The binder covered a surface of a YgiT-type zinc finger domain protein from Bacillota made up of an exposed strand, the helix that follows it and a neighbouring loop. The target sequence was: MGARLENPDKEVSLMKHEYANCSFCGGIVKERLVNVDYRTKNGLVIIENVPAGVCCQCNERYFTAEAAKIMEKLAYISKTPTRVVSVPIRRFSEY

The starting design, a 64-residue minibinder, was: QEAVFEVIFYNGDSPDKLAFYVDARDEREARRLGREAFREFLREFAKNPDYRNYTRIKIKRIRQ

Backbone model:
């Protein structure tokens, strides 16, 4: 019961892979690992390899509550990140 | 008697959806259970205000 977060592979395997068809377009939804740009008050955290149901027709992404909880924990974790990247910023007026 | 319902919370500005799966007798009960699960989720995620904007609901029966 409380041990499911001790193994990241186990957490991924607990992701439901039998998603219903897309509620918006009717397309087939398949489980994928996606990257999420997770915005917090303190900035942006990129979370890699998040399990989600992705509609093959319209690309809508379906997250379970379980995956969303893990994303929030990772976004606010105080540990040194895996890596840091630079993100360029442009203003609309620059064109 | 009961079926599995997918209860999806979302907003119109995001392609991302938050899905809950509940056992319910009908759509009205599925909506109630889904809203309860969503409120519990929000209490656990008090730090992320974006989910508070997921006020739209779509419900689909996916199994008997």
């Amino acid at each position: 019961m409380g041990a499911r977060l001790e193994n990241p592979d186990k957490e991924v395997s607990l992701m439901k892979h039998e998603y219903a068809n897309c509620s918006f377009c009717g397309g087939i939804v398949k489980e994928r690992l996606v990257n999420v740009d997770y915005r917090t008050k303190n900035g942006l955290v990129i979370i890699e390899n998040v399990p989600a149901g992705v509609c093959c027709q319209c690309n809508e992404r379906y997250f379970t509550a379980e995956a969303a909880k893990i994303m929030e924990k990772l976004a606010y974790i105080s540990k040194t990140p895996t890596r840091v990247v630079s993100v360029p910023i442009r203003r609309f007026s620059e064109y | 008697q009961e079926a599995v319902f997918e209860v999806i919370f979302y907003n119109g500005d995001s392609p991302d959806k938050l899905a809950f799966y509940v056992d319910a007798r009908d759509e009205r009960e599925a909506r109630r259970l889904g809203r309860e699960a969503f409120r519990e989720f929000l209490r656990e995620f008090a730090k992320n205000p974006d989910y508070r904007n997921y006020t739209r609901i779509k419900i689909k029966r996916i199994r008997q």

All structures and effects were computed, and none was measured by experiment. Each mutant was compared with the parent sequence, meaning the best design up to that point.

The first mutant had phenylalanine in place of Lys17. This lysine, in the binder's second strand, lay against target Phe24 and Tyr62, formed a salt bridge with Glu60 and shared backbone hydrogen bonds with Arg61 and Phe63. Carrying phenylalanine, the binder was predicted to bind worse than the parent sequence. No reliable complex emerged, but an uncharged ring could not have kept the salt bridge.

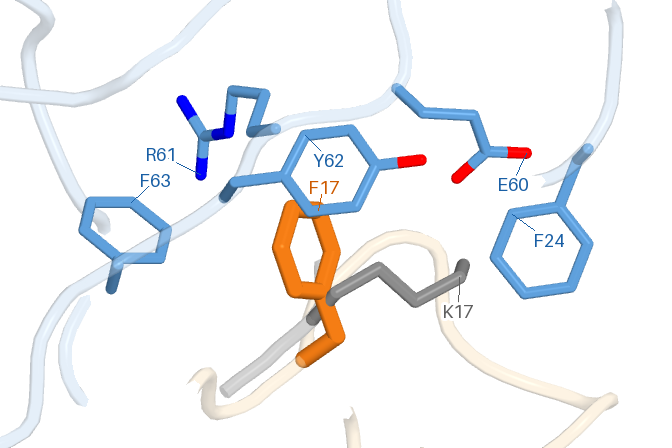
Phenylalanine (orange) in place of Lys17 (gray), overlaid on the parent's pose, with target Phe24, Glu60, Arg61, Tyr62 and Phe63 in blue. Dashes in these pictures mark polar contacts in a single prediction; the text goes by what most predictions agree on, which may be fewer bonds.

Next came serine in place of Asp16, which touched target Phe63 and paired its charge with Arg61. The mutant's modelled engagement with the target faded. Its placement was uncertain, though losing the attraction to Arg61 was a plausible cause.

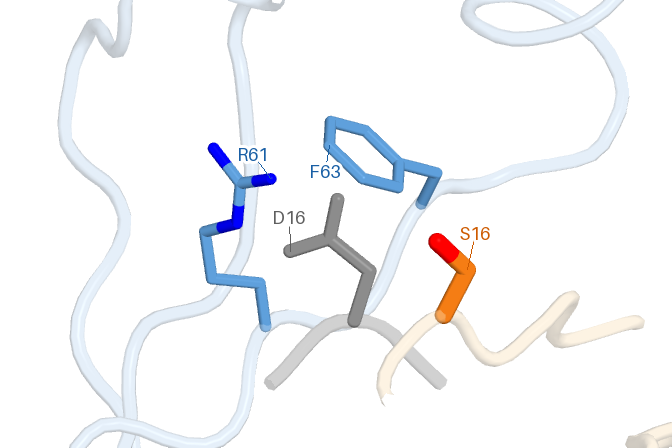
Serine in place of Asp16, beside target Arg61 and Phe63.

In the binder's first helix, tyrosine was put in place of Phe45, which rested on target Ala68, Lys69 and Glu72. Built from the parent sequence, this mutant was predicted to be neither stronger nor weaker, and was not kept. The tyrosine met target Lys69 and Lys73, suggesting that either ring could lie along this helix.

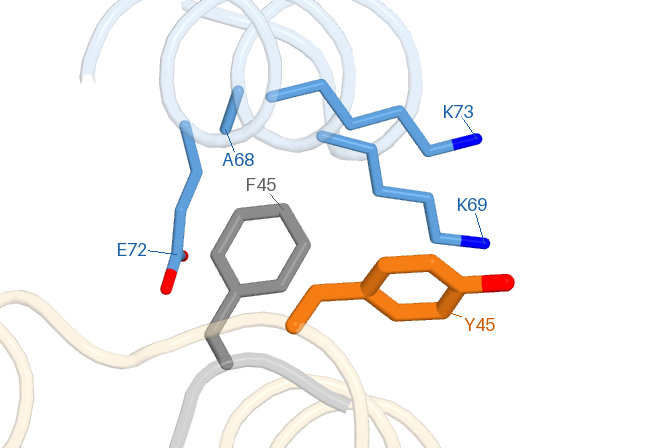
Tyrosine in place of Phe45, with target Ala68, Lys69, Glu72 and Lys73.

A double mutant had arginine in place of Tyr10, which leaned on target Phe24, and phenylalanine in place of Asp50, which had no lasting contact. Together the mutations weakened predicted binding. The complex could not be modelled with confidence; a lost aromatic contact may have mattered, but neither mutation was tested alone.

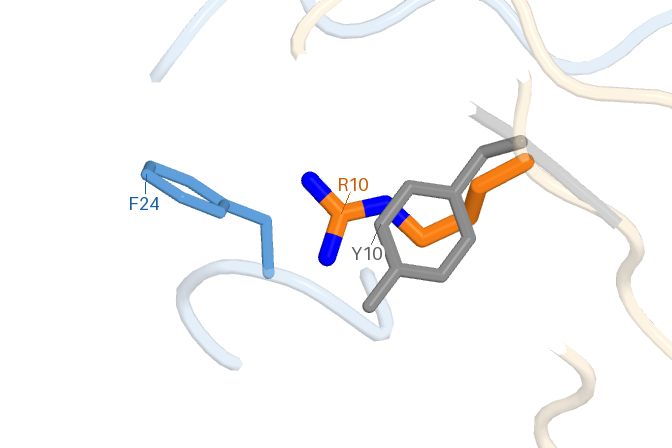
Arginine in place of Tyr10, beside target Phe24.

Threonine in place of Glu44 was paired with tryptophan in place of Lys58. The glutamate had formed a salt bridge with target Lys69, while the binder's lysine had lain against target Ser23 and Phe24. In the computed standing, this pair underperformed the parent sequence. Without a dependable structure, the lost charges could not be separated from the added bulk.

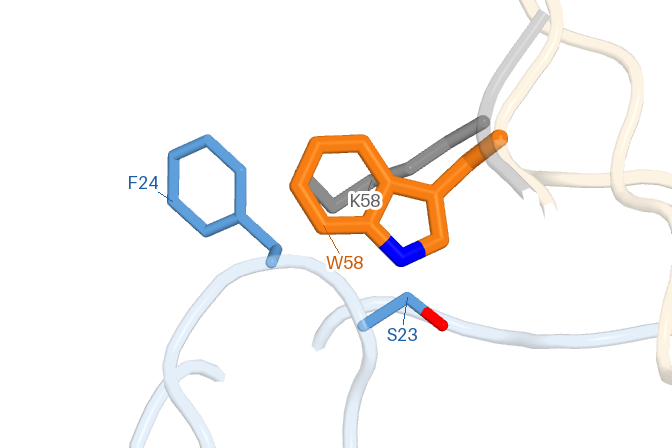
Tryptophan in place of Lys58, near target Ser23 and Phe24.

Another mutant had tryptophan in place of Tyr10, the neighbour of target Phe24, and aspartate in place of Tyr51, which grazed target Tyr38, Ala68 and Met71. Against the target, this form was predicted to perform worse than the parent sequence. Its position was unresolved, and either the larger ring or a charge near nonpolar groups could have been responsible.

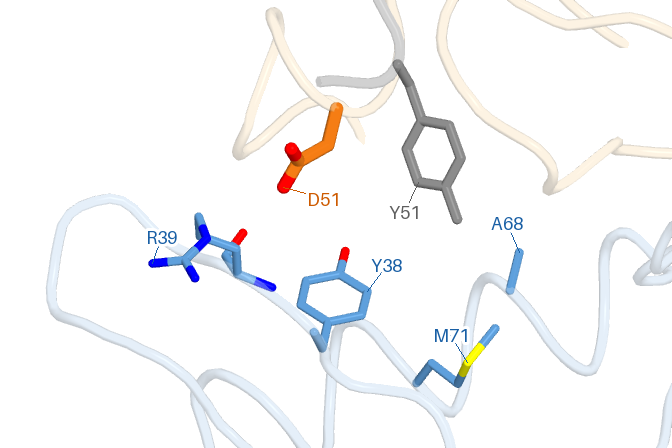
Aspartate in place of Tyr51, with target Tyr38, Arg39, Ala68 and Met71.

Isoleucine in place of Ala19 came with leucine in place of Ile62. The alanine, in the second strand, had hydrogen-bonded to target Phe63 backbone to backbone, and Ile62, in a loop, had touched target Ala20. Carrying both mutations, the binder was predicted to bind better, and it became the parent sequence. Ile19 kept the backbone bond, while Leu62 only brushed Ala20. Elsewhere, binder Tyr21 gained a hydrogen bond to target His17, and binder Tyr51 settled against target Ala68. A β-branched residue may have steadied the strand, although its contribution was not isolated.

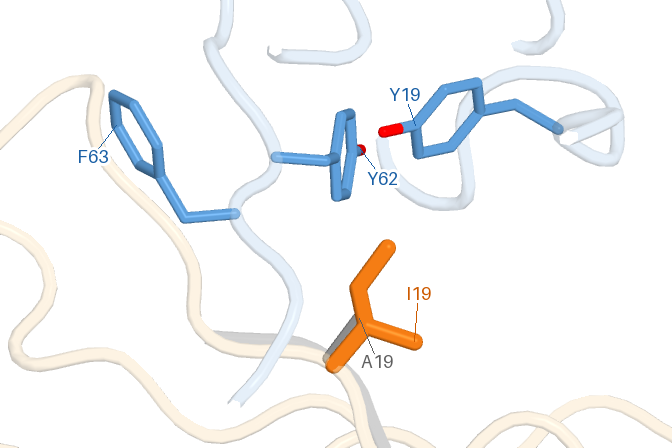
Isoleucine in place of Ala19, with target Tyr19, Tyr62 and Phe63.

Aspartate in place of Glu44 shortened the side chain that bridged to target Lys69. The mutant's modelled engagement remained steady, and the parent was retained. Asp44 made no persistent contact, so the salt bridge appeared dispensable.

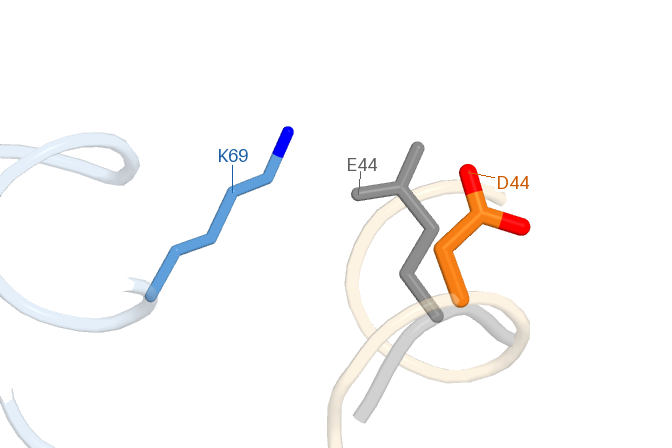
Aspartate in place of Glu44, near target Lys69.

The next mutant had isoleucine in place of Glu2, which scarcely reached target Met1, and leucine in place of Lys47, whose backbone hydrogen-bonded to target Glu72 and Tyr76. Built from the same parent, it was computed to be neither the stronger nor the weaker binder, and was set aside. Ile2 found no stable partner. Leu47 lay against Glu72 and Tyr76 but bonded only to the former, and binder Tyr51 left target Ala68, so small gains and losses may have cancelled.

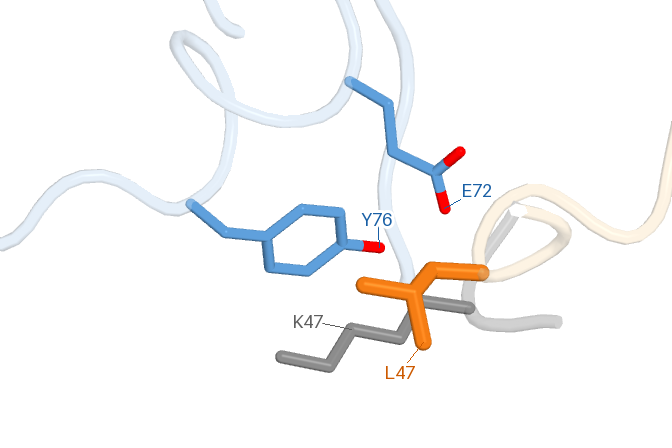
Leucine in place of Lys47, beside target Glu72 and Tyr76.

Arginine was then put in place of Pro15, a loop residue just before the second strand that shared a backbone hydrogen bond with target Arg61. This mutation greatly strengthened predicted binding and was carried forward. Arg15 kept the bond and lay against target Glu60. Binder Ile19 gained a backbone bond to target Ala65, although binder Tyr51 lost its contact with target Ala68. A positive charge beside the glutamate and longer strand pairing probably both helped.

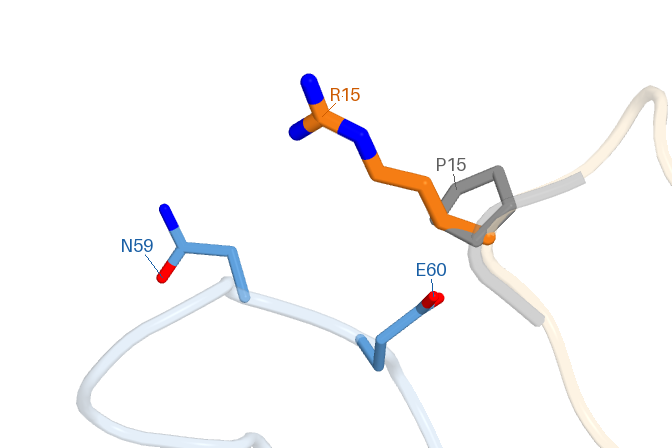
Arginine in place of Pro15, with target Asn59 and Glu60.

Glutamine in place of Phe41 removed a ring in the first helix that covered target Ala68 and Lys69. By the calculations, the mutant underperformed the parent sequence. Gln41 touched only Lys69, and binder Lys47 no longer rested on target Tyr76. New contacts elsewhere, with target Arg39, Cys58 and Thr64, apparently did not make up for the lost nonpolar cover.

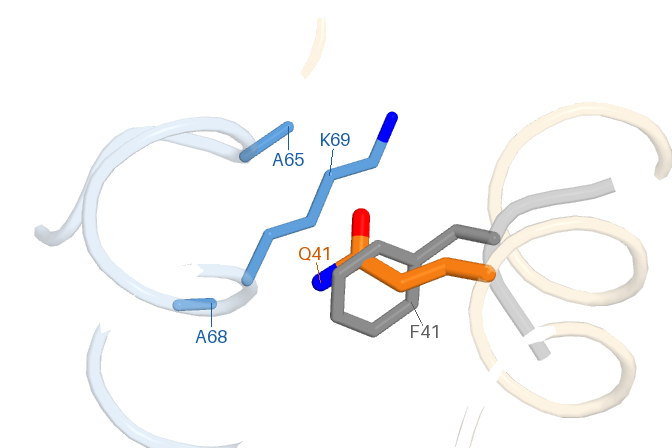
Glutamine in place of Phe41, with target Ala65, Ala68 and Lys69.

Adjacent mutations put arginine in place of Phe20, which sat on target Ala65, and phenylalanine in place of Tyr21, which touched and hydrogen-bonded to target His17. Against the target, this form was predicted to perform far worse than the parent sequence. Arg20 held no regular contact, and Phe21 met target His17 and Tyr19 without the hydrogen bond. Binder Asn48 also lost its packing against target Tyr38. Uncovering Ala65, removing the hydroxyl, or both could have explained the decline.

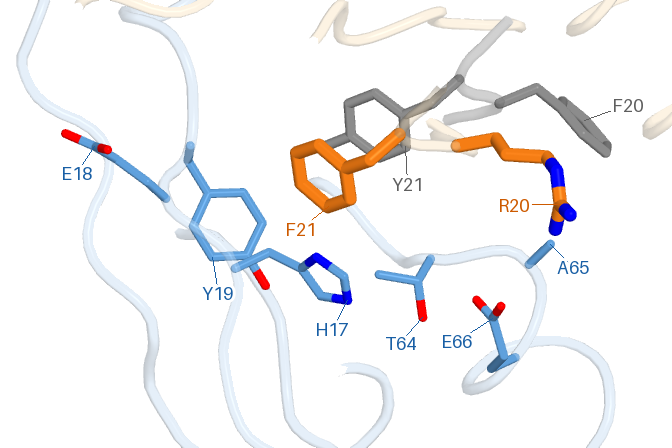
Arginine in place of Phe20 and phenylalanine in place of Tyr21, with target His17 to Tyr19 and Thr64 to Glu66.

Aspartate in place of Glu44, which by now had no steady partner, returned alongside leucine in place of Asn48. The asparagine had hydrogen-bonded to target Tyr38 and, through its backbone, to Glu72. Carrying this pair, the binder was expected to bind worse than the parent sequence. Leu48 touched both residues but bonded to neither, while binder Tyr51 regained target Ala68. Since Asp44 alone had been neutral in an earlier parent, losing the asparagine was the likelier cause.

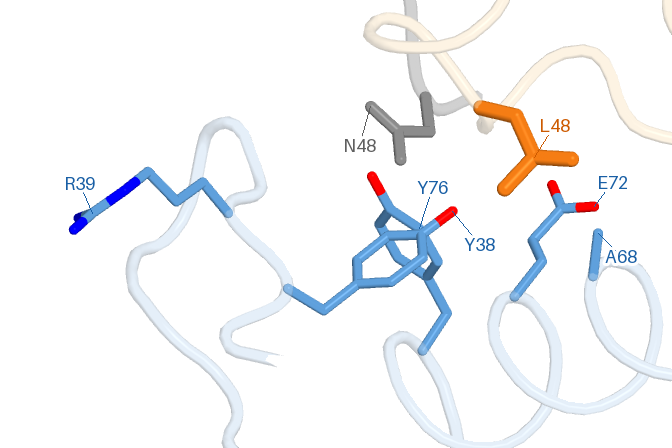
Leucine in place of Asn48, with target Tyr38, Arg39, Ala68, Glu72 and Tyr76.

Alanine in place of Arg15, which contacted target Glu60 and Arg61, was combined with arginine in place of Phe41, which lay over target Ala68 and Lys69. The mutant's modelled engagement faded sharply. No trustworthy arrangement was found, but both mutations removed residues favored in single comparisons, and Arg41 may also have repelled Lys69.

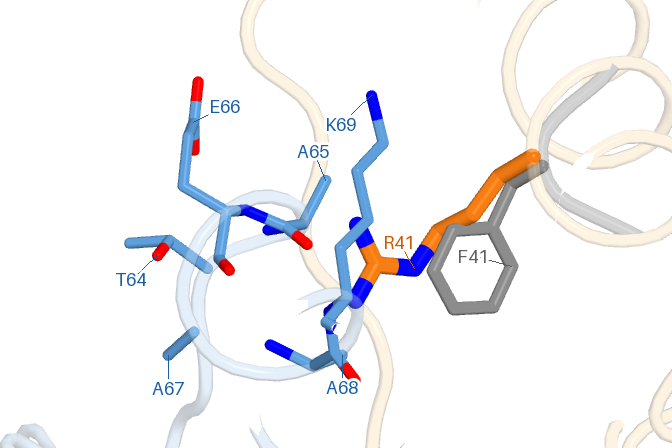
Arginine in place of Phe41, overlaid on the parent's pose, with target Thr64 to Lys69.

Arginine in place of Lys17 preserved the charge of the residue that lay on target Phe24 and Tyr62 and bridged to Glu60. Set beside the parent from which it was built, the mutant was the weaker predicted binder. The arginine kept all the same contacts, including the backbone bonds, so these did not explain the result.

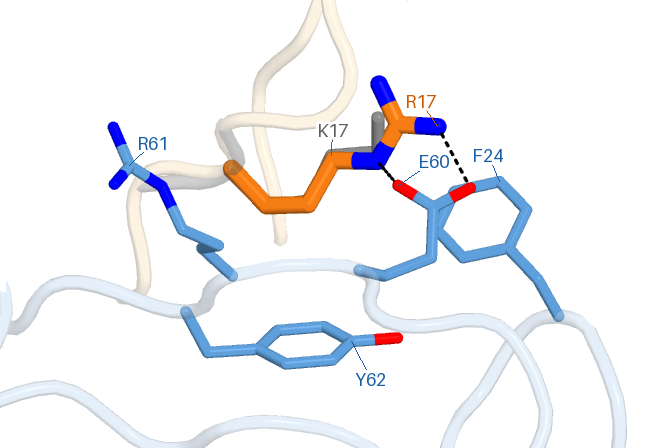
Arginine in place of Lys17, with target Phe24, Glu60, Arg61 and Tyr62.

In the first strand, glutamine in place of Glu6 accompanied threonine in place of Ile8. The glutamate had skimmed target Ala20 and Ser23, and the isoleucine had rested on target Tyr62. These mutations greatly strengthened predicted binding, and both were kept. Gln6 lay against Ala20 and hydrogen-bonded to its backbone, while Thr8 still touched Tyr62. Binder Ile19 gained contact with target Thr64, as did binder Phe41 with target Ala65. Binder Tyr21 moved its hydrogen bond from target His17 to the backbone of Glu18, and binder Lys60 lost its bond to the backbone of target Asn21. The pair may have seated the sheet better, but neither mutation could be credited alone.

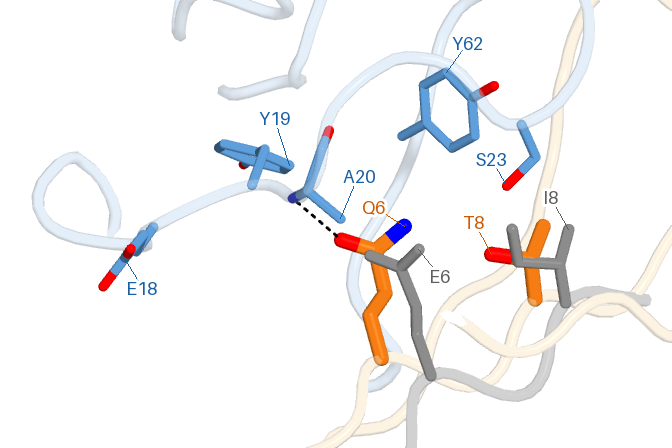
Glutamine in place of Glu6 and threonine in place of Ile8, with target Glu18, Tyr19, Ala20, Ser23 and Tyr62.

This mutant was the best design overall, predicted to bind far better than the start and modelled in a confident complex. It carried Gln6, Thr8, Arg15, Ile19 and Leu62, and its sequence was: QEAVFQVTFYNGDSRDKLIFYVDARDEREARRLGREAFREFLREFAKNPDYRNYTRIKIKRLRQ

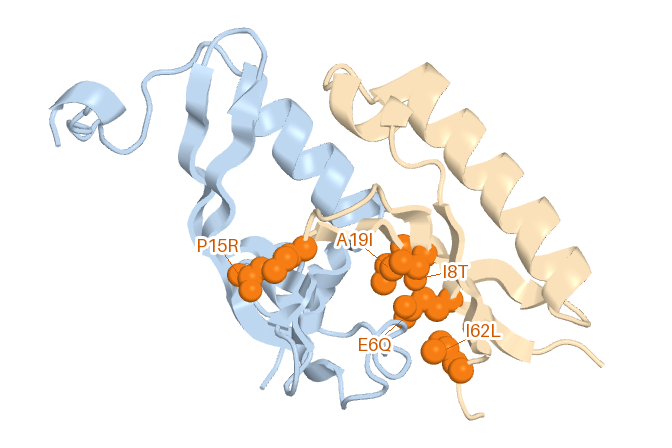
The final complex, with the target pale blue, the binder pale orange and side chains that differ from the start as orange spheres.

The predictions favored a binder whose residues 15, 17 and 19 paired their backbones with target Arg61, Phe63 and Ala65. Along this stretch they favored complementary charges: arginine at 15 and specifically lysine at 17 beside target Glu60, and aspartate at 16 opposite target Arg61. The target helix was best met by aromatic rings, with phenylalanine at binder position 41 and either phenylalanine or tyrosine at 45.

Evidence from paired mutations was less direct. It favored a design with nonpolar Ile19 and Phe20, hydrogen-bonding Gln6, Tyr21 and Asn48, Thr8 against target Tyr62, and Tyr10 and Lys58 around target Phe24. The changes to avoid were those that removed the matched charges, put polar or charged side chains in place of the interface rings, or traded hydrogen bonds to target Tyr38 and Glu72 for nonpolar contact alone. A salt bridge from binder position 44 to target Lys69 brought no evident predicted benefit.